Substitutions in a minibinder directed at a bacterial cupin domain

The target was a bacterial cupin type-2 domain-containing protein, possibly a single domain of the full chain. Its binding site consisted mainly of β-strands bearing aromatic, aliphatic and polar side chains, together with several loop residues.

Target sequence: MQFSCQEVNHCMIHFNDSERPFKEGDCGPKYLGSDSHSEWGVLVLKPGQGSRLYGRHFHKVVAETFYILEGSVHFWIEGKEFEGRVGDIVTVEPHEKHWLENRGDGDFRAVFIKVPFDPTDRHPF

Starting sequence of the 67-residue minibinder: MRSDLTPEERKAHFVELLSERVRYVKLDRNAGELSDEEADGNLSVLRGFHEAPGDLEAFDRAMREVQ

Computed backbone of the complex, before any changes:
Amino acid sequence: MQFSCQEVNHCMIHFNDSERPFKEGDCGPKYLGSDSHSEWGVLVLKPGQGSRLYGRHFHKVVAETFYILEGSVHFWIEGKEFEGRVGDIVTVEPHEKHWLENRGDGDFRAVFIKVPFDPTDRHPF
Amino acid sequence: MRSDLTPEERKAHFVELLSERVRYVKLDRNAGELSDEEADGNLSVLRGFHEAPGDLEAFDRAMREVQ
Repeated sequence: MQFSCQEVNHCMIHFNDSERPFKEGDCGPKYLGSDSHSEWGVLVLKPGQGSRLYGRHFHKVVAETFYILEGSVHFWIEGKEFEGRVGDIVTVEPHEKHWLENRGDGDFRAVFIKVPFDPTDRHPF
Repeated sequence: MRSDLTPEERKAHFVELLSERVRYVKLDRNAGELSDEEADGNLSVLRGFHEAPGDLEAFDRAMREVQ
């Protein structure tokens, strides 16, 4: 199903990612859009889910910015650790090794924006 | 990580980041790289990313700009 601004004439279309598929499985990133310079979506992690065991990586050229919409998440970035909460904005710079883990009791949800567009720029460690 | 930025500065940076995405989606549509349908979908998603509490003025300006 698609919408256009002409159909609504006056209002923002409410966005709901619940019907959009995850890249893999039932958690992690949902890639929702892209242009020639970036790609972006929503990252969803249920309690205990994360990238600490099998998703640790860094980017060589991509900067990834998270904007936290729901819940909380544990960040590990180049040995620094902290909790991200609703409203927090975190940018992981190129070459920064990182992983995330939802250590809270509820679902974690964040916008992610990756710039530049380089979908193969993912290097496990 | 930009630990040197205040929460206000990080929010302003995020709004600027979103505004830039809006401009690129419009440029790509105008260049024929995205269909009107694809661009409208992308803009709808980006608009949704800003519906949480925040400063909407810069984002709204980018949504209105003539490319």

All structures and outcomes described here were computed, and no affinity was measured. A script chose the substitutions, and each step was compared with the baseline, the best design up to that point.

In the starting model, the binder met the target with two helices. On helix 1, F14 lay against target Y67, I89, V111 and I113, while D28 hydrogen-bonded to target S36. On helix 2, V45 contacted target F15 and L32, and F49 rested on target L32, W40, G41 and V111.

Step 1 changed R to Y at position 21 and V to R at position 25, both in helix 1, and came out far behind in the prediction. R21 had hydrogen-bonded to target S38 and lain against W40, while V25 had only grazed target D35 and W40. The variant could not be placed reliably on the target, and neither substitution could be blamed alone.

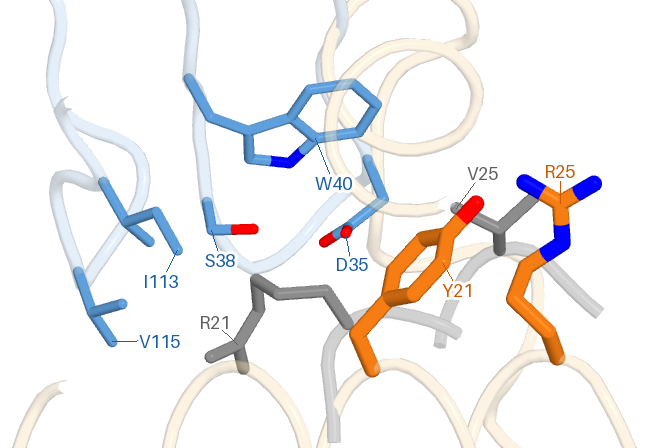
R to Y at position 21 and V to R at position 25, overlaid on the baseline pose, with old side chains in gray, new ones in orange and target residues, including D35, S38 and W40, in blue. Here and below, any dashes link polar atoms that lie close in one sampled model; a bond that most other predictions lack is treated as absent in the text.

Step 2, P to F at position 53 in helix 2, gave a much lower predicted affinity. The proline had made marginal contact with target Y67, and no dependable binding mode emerged with phenylalanine. The large ring may not have fitted beside the tyrosine.

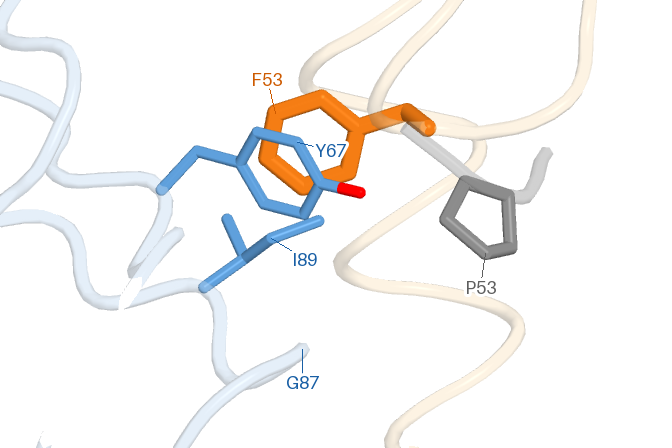
P to F at position 53, overlaid on the baseline pose near target Y67, G87 and I89.

Step 3 combined K to I at position 11 with E to R at position 51, and the variant was expected to be a far weaker binder. K11 in helix 1 had brushed target I89, and E51 in helix 2 had skirted target M12, I13 and H14. The new complex was uncertain, and these light contacts did not explain so large a loss.

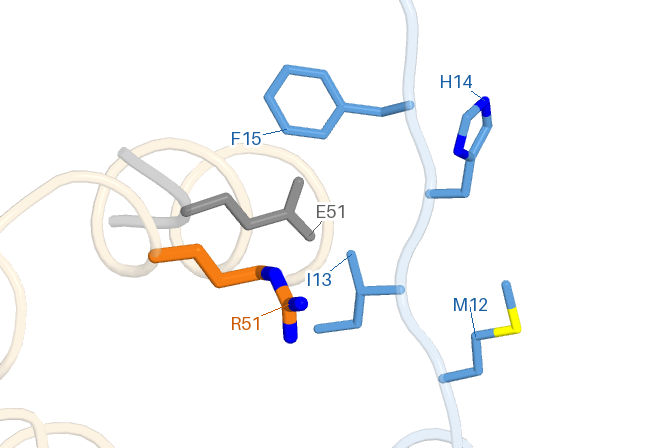
E to R at position 51, beside target M12, I13, H14 and F15.

In step 4, N to D at position 42 fell far behind in the prediction. This helix 2 asparagine had hydrogen-bonded to the backbone of target S34 and rested against W40. Aspartate gave no reliable pose, perhaps because it has a similar shape but adds a charge and lacks the amide's hydrogen-bond donor.

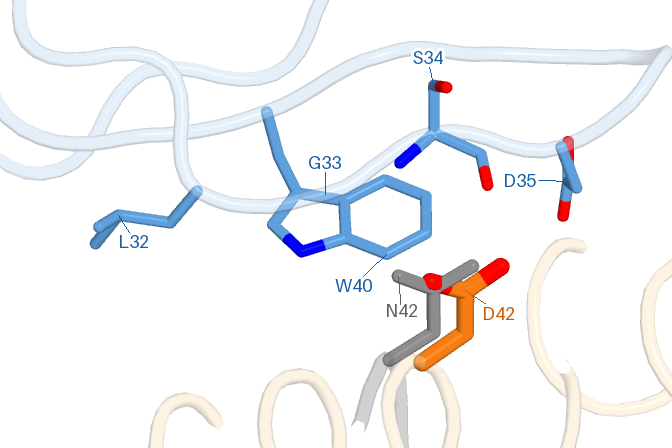
N to D at position 42, near target S34, D35 and W40.

Step 5 changed L to K at position 18 in helix 1, and predicted affinity dropped steeply. Leucine had contacted target I113, whereas the lysine variant had no trustworthy placement. A charge was probably poorly tolerated next to this nonpolar surface.

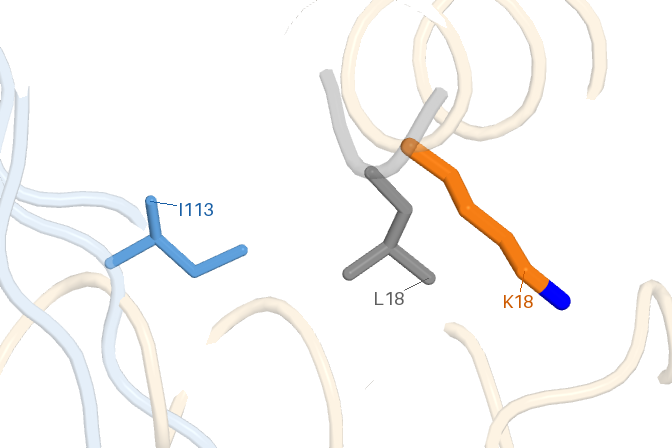
L to K at position 18, overlaid on the baseline pose beside target I113.

Step 6, N to I at position 42, was also expected to bind far more weakly, and its pose was unresolved. An isoleucine side chain cannot hydrogen-bond to target S34. Together with step 4, this suggested that the position needed a neutral, polar group able to donate a hydrogen bond.

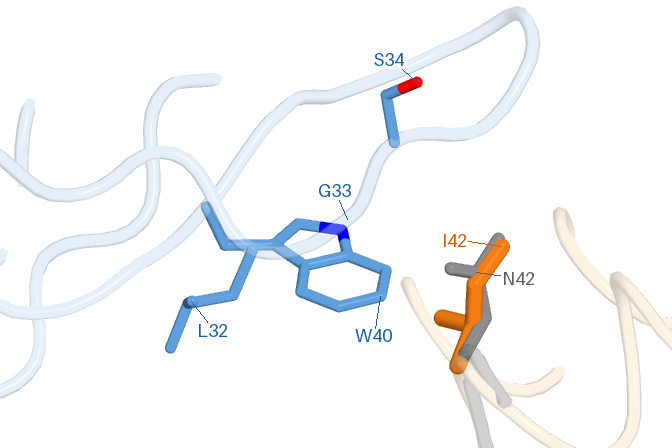
N to I at position 42, overlaid on the baseline pose near target L32, S34 and W40.

Step 7 paired S to N at position 44 with L to K at position 46 and came out far behind in the prediction. In helix 2, S44 had scarcely reached target F15, while L46 had lain against target W40. No convincing complex was obtained. Placing a charge at the leucine's hydrophobic contact was a plausible cause, but the substitutions were not tested separately.

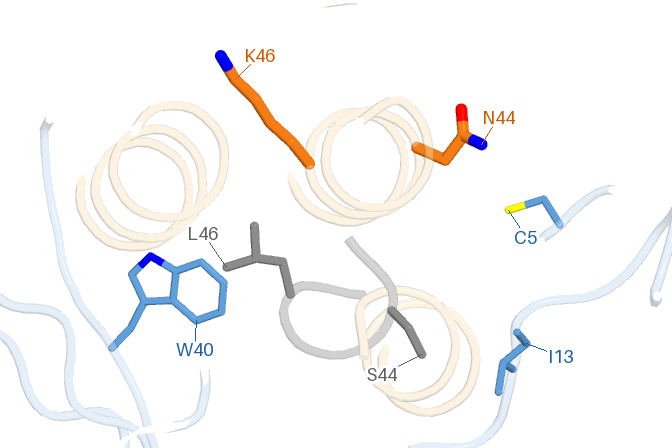
S to N at position 44 and L to K at position 46, overlaid on the baseline pose with target C5, I13 and W40.

In step 8, D to A at position 40 left predicted affinity essentially unchanged. Neither side chain at this helix 2 position held a persistent contact with the target, although binder V25 settled against target D35 in the variant. The starting design remained the baseline.

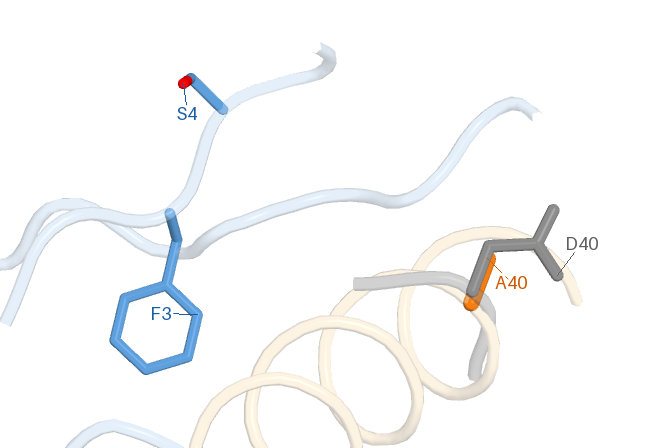
D to A at position 40, with target F3 and S4.

Step 9 changed R to M at position 21 and R to W at position 47, and came out ahead in the prediction. Methionine gave up the arginine's hydrogen bond to target S38, kept its contact with W40 and reached I113, neighbors well suited to a flexible, nonpolar chain. In helix 2, R47 had lain against target M12, whereas W47 only grazed I13. Elsewhere, binder F14 replaced L17 against target T65, and the backbone of binder V25 gained a hydrogen bond to target D35. Both substitutions entered the baseline, their separate contributions unknown from this step.

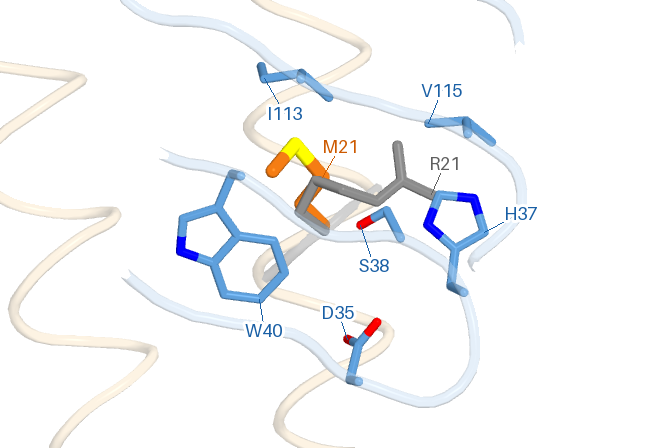
R to M at position 21, among target D35, S38, W40 and I113.

Step 10, L to F at position 17 in helix 1, sharply lowered predicted affinity. In the new baseline, L17 rested on target I113, but the phenylalanine variant could not be positioned with confidence. Both residues are hydrophobic, so the ring's bulk or shape was the likelier problem.

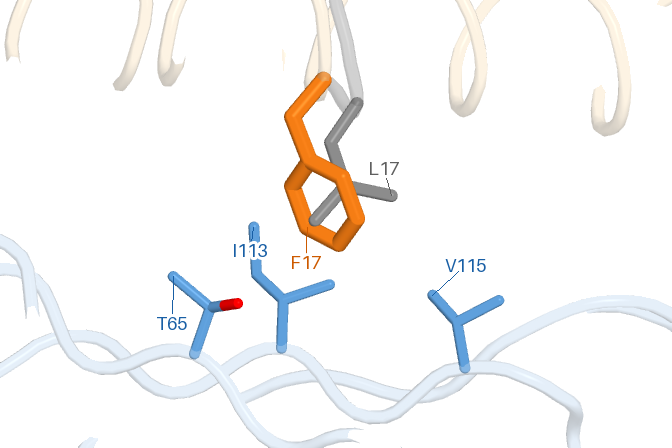
L to F at position 17, near target T65, I113 and V115.

Step 11 reverted W to R at position 47 and came out level in the prediction. Arginine made fuller contact with target I13 than tryptophan had, while binder F49 lost contact with target V42. The baseline kept W47, but the result pointed to M21 as the source of the gain in step 9.

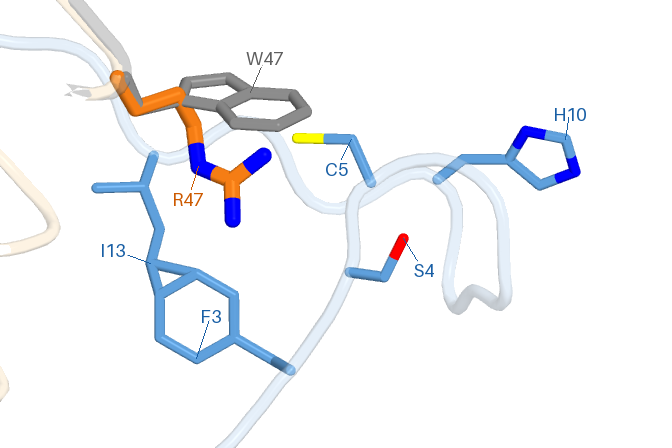
W to R at position 47, near target C5, H10 and I13.

Step 12 reverted M to R at position 21, and the variant was expected to be a much weaker binder. Arginine recovered its hydrogen bond to target S38, stayed against W40 and formed a salt bridge with D35. Binder M1, L17 and L18 also gained contacts. However, position 21 no longer reached target I113, and the binder V25 backbone lost its bond to target D35. The added polar interactions may not have repaid the cost of partly burying a charge.

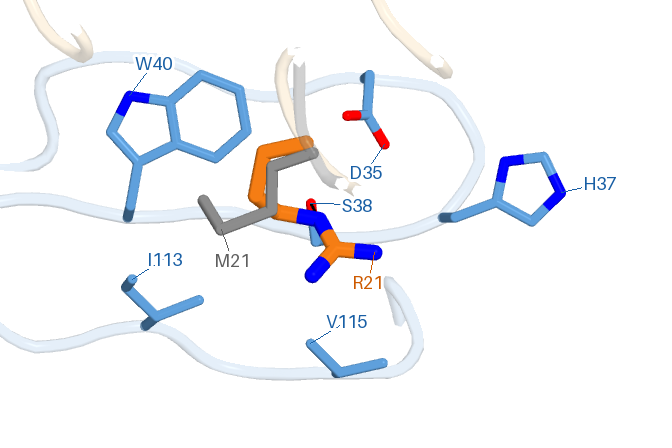
M to R at position 21, among target D35, S38, W40 and I113.

In step 13, F to W at position 14 made no appreciable difference to predicted affinity. Tryptophan retained the contacts with target T65, Y67, I89 and I113 and added V111, while binder V25 and F49 lost contact with target W40 and V42, respectively. This patch apparently accepted either aromatic residue, and F14 was retained.

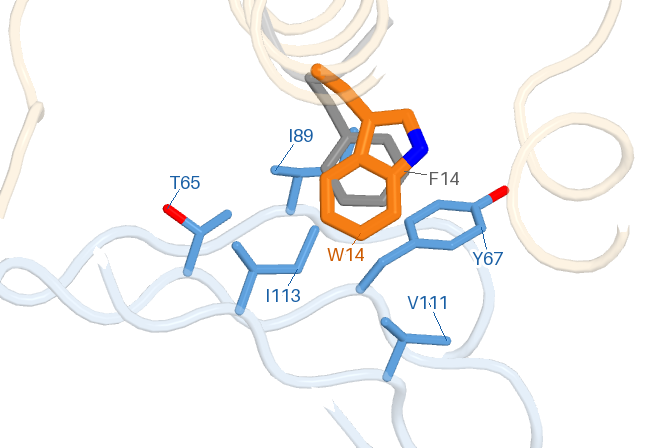
F to W at position 14, with target T65, Y67, I89, V111 and I113.

Step 14, Y to R at position 24 in helix 1, finished far behind in the prediction. Both side chains lay against target H37. The binder A52 backbone gained a hydrogen bond to target Y67, while binder K11 and F49 lost contact with target I89 and V42, respectively. An aromatic ring may have suited the histidine better, though the contacts gave no clear explanation.

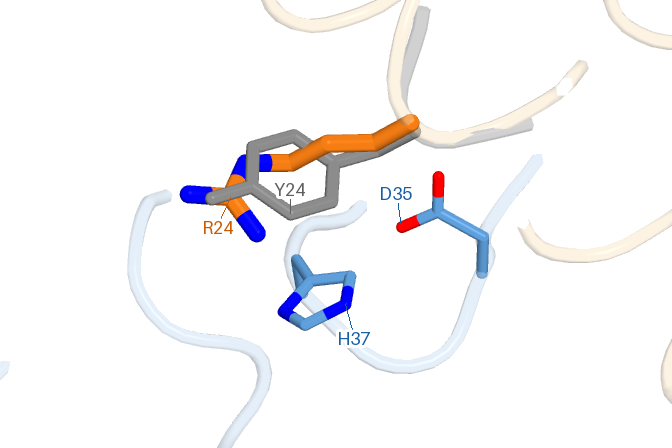
Y to R at position 24, beside target D35 and H37.

Step 15 changed R to K at position 10 in helix 1, and predicted affinity was higher. Lysine kept both the positive charge and the contact with target I89, so the contacts did not account for the improvement. K10 was carried into the baseline.

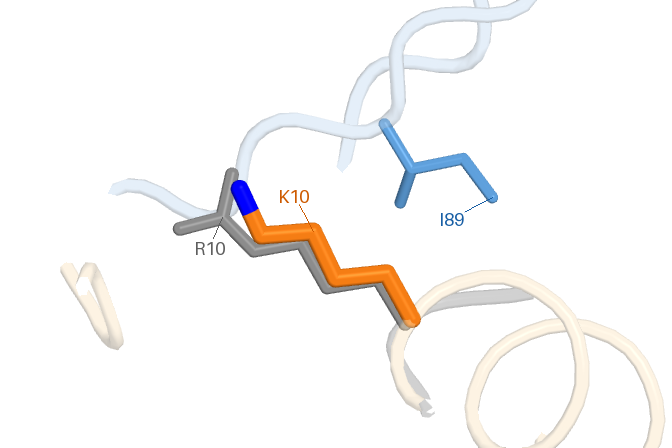
R to K at position 10, beside target I89.

Step 16 repeated M to R at position 21, now alongside K10, and came out behind in the prediction. Arginine again bonded to target D35 and S38 at the expense of I113. Binder F14, L17 and Y24 gained contacts, but V25 lost its backbone bond to target D35 and P53 its contact with target Y67. The penalty was smaller than in step 12, yet it supported the same preference for methionine.

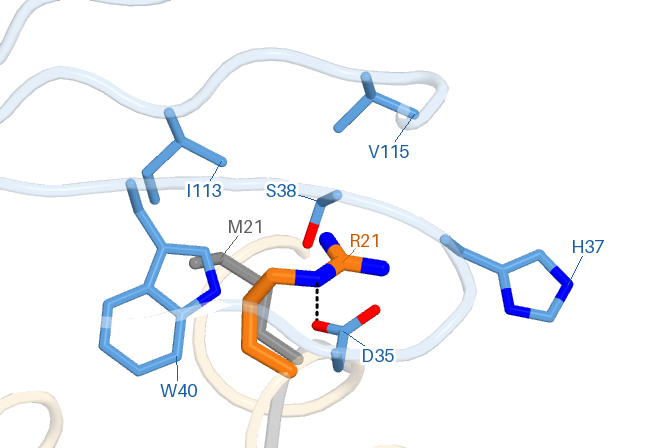
M to R at position 21, with target D35, S38, W40 and I113.

Step 17 combined K to A at position 26 with F to Q at position 49, giving a far lower predicted affinity. K26 in helix 1 had made no lasting target contact, whereas F49 in helix 2 had covered target L32, W40, G41, V42 and V111. The variant had no reliable binding mode. Loss of the aromatic ring from this hydrophobic patch was the more plausible cause, although it was not isolated.

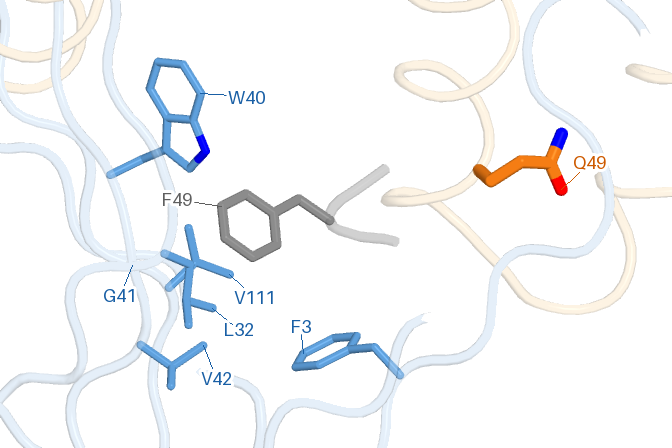
F to Q at position 49, overlaid on the baseline pose among target L32, W40, G41, V42 and V111.

With P to V at position 53, step 18 was expected to yield a much stronger binder. Valine lay against target Y67, as proline had in the baseline. Binder M1 exchanged its contacts with target F82 and E96 for a backbone hydrogen bond to E93, and binder K11 drew back from target I89. These shifts did not clearly explain the gain. Valine may have helped by restoring a backbone NH while remaining much smaller than the phenylalanine of step 2. V53 joined the baseline.

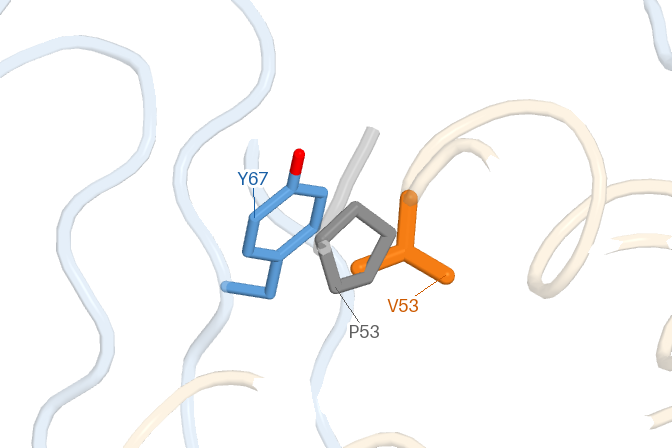
P to V at position 53, beside target Y67.

Step 19, K to A at position 11, was about even with the baseline in the prediction. Both residues made only glancing contact with target I89, suggesting that the lysine contributed little there. The substitution was not kept.

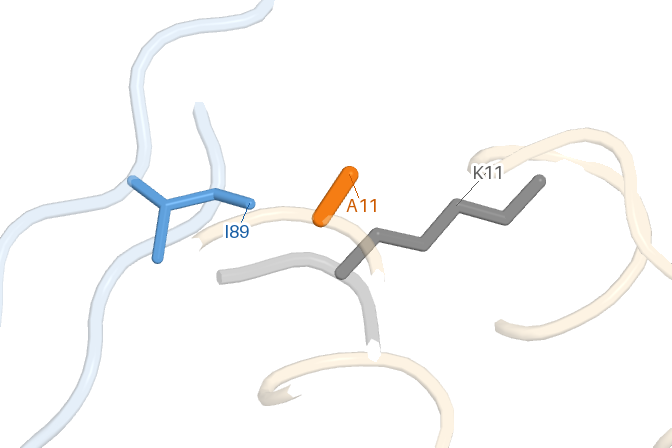
K to A at position 11, beside target I89.

The best design overall came from step 18 and carried R to K at position 10, R to M at position 21, R to W at position 47 and P to V at position 53. Its predicted affinity was far higher than that of the starting design, and its interface was modelled with confidence.

Final sequence: MRSDLTPEEKKAHFVELLSEMVRYVKLDRNAGELSDEEADGNLSVLWGFHEAVGDLEAFDRAMREVQ

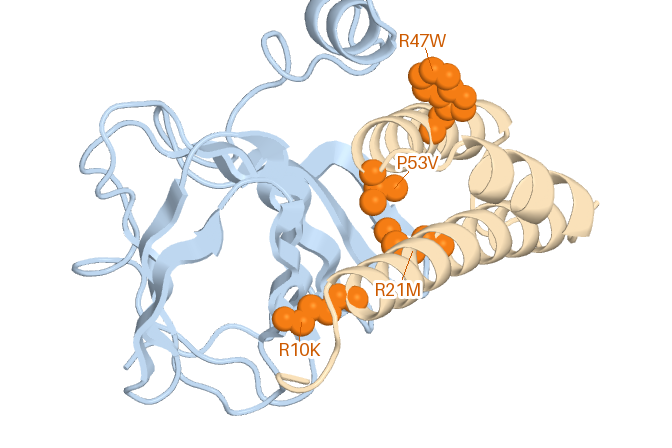
The final complex, with the target in pale blue, the binder in pale orange and the side chains that differ from the start as orange spheres.

Overall, the predictions favored a binder that covered the target's strands around L32, W40, Y67, I89, V111 and I113 with nonpolar side chains of suitable size. On the binder, this meant an aromatic residue at position 14, leucine at 17, methionine at 21 and a compact valine at 53. Binder L46 and F49 probably mattered too, although each was changed only in a pair. Around this core, the predictions favored asparagine at 42 for the backbone of target S34, tyrosine at 24 against target H37, and lysine over arginine at 10, while positions 40 and 47 tolerated the alternatives tried. They disfavored the charged residues tested at 18, 21, 24 and 42, isoleucine at 42, and bulky phenylalanine at 17 or 53.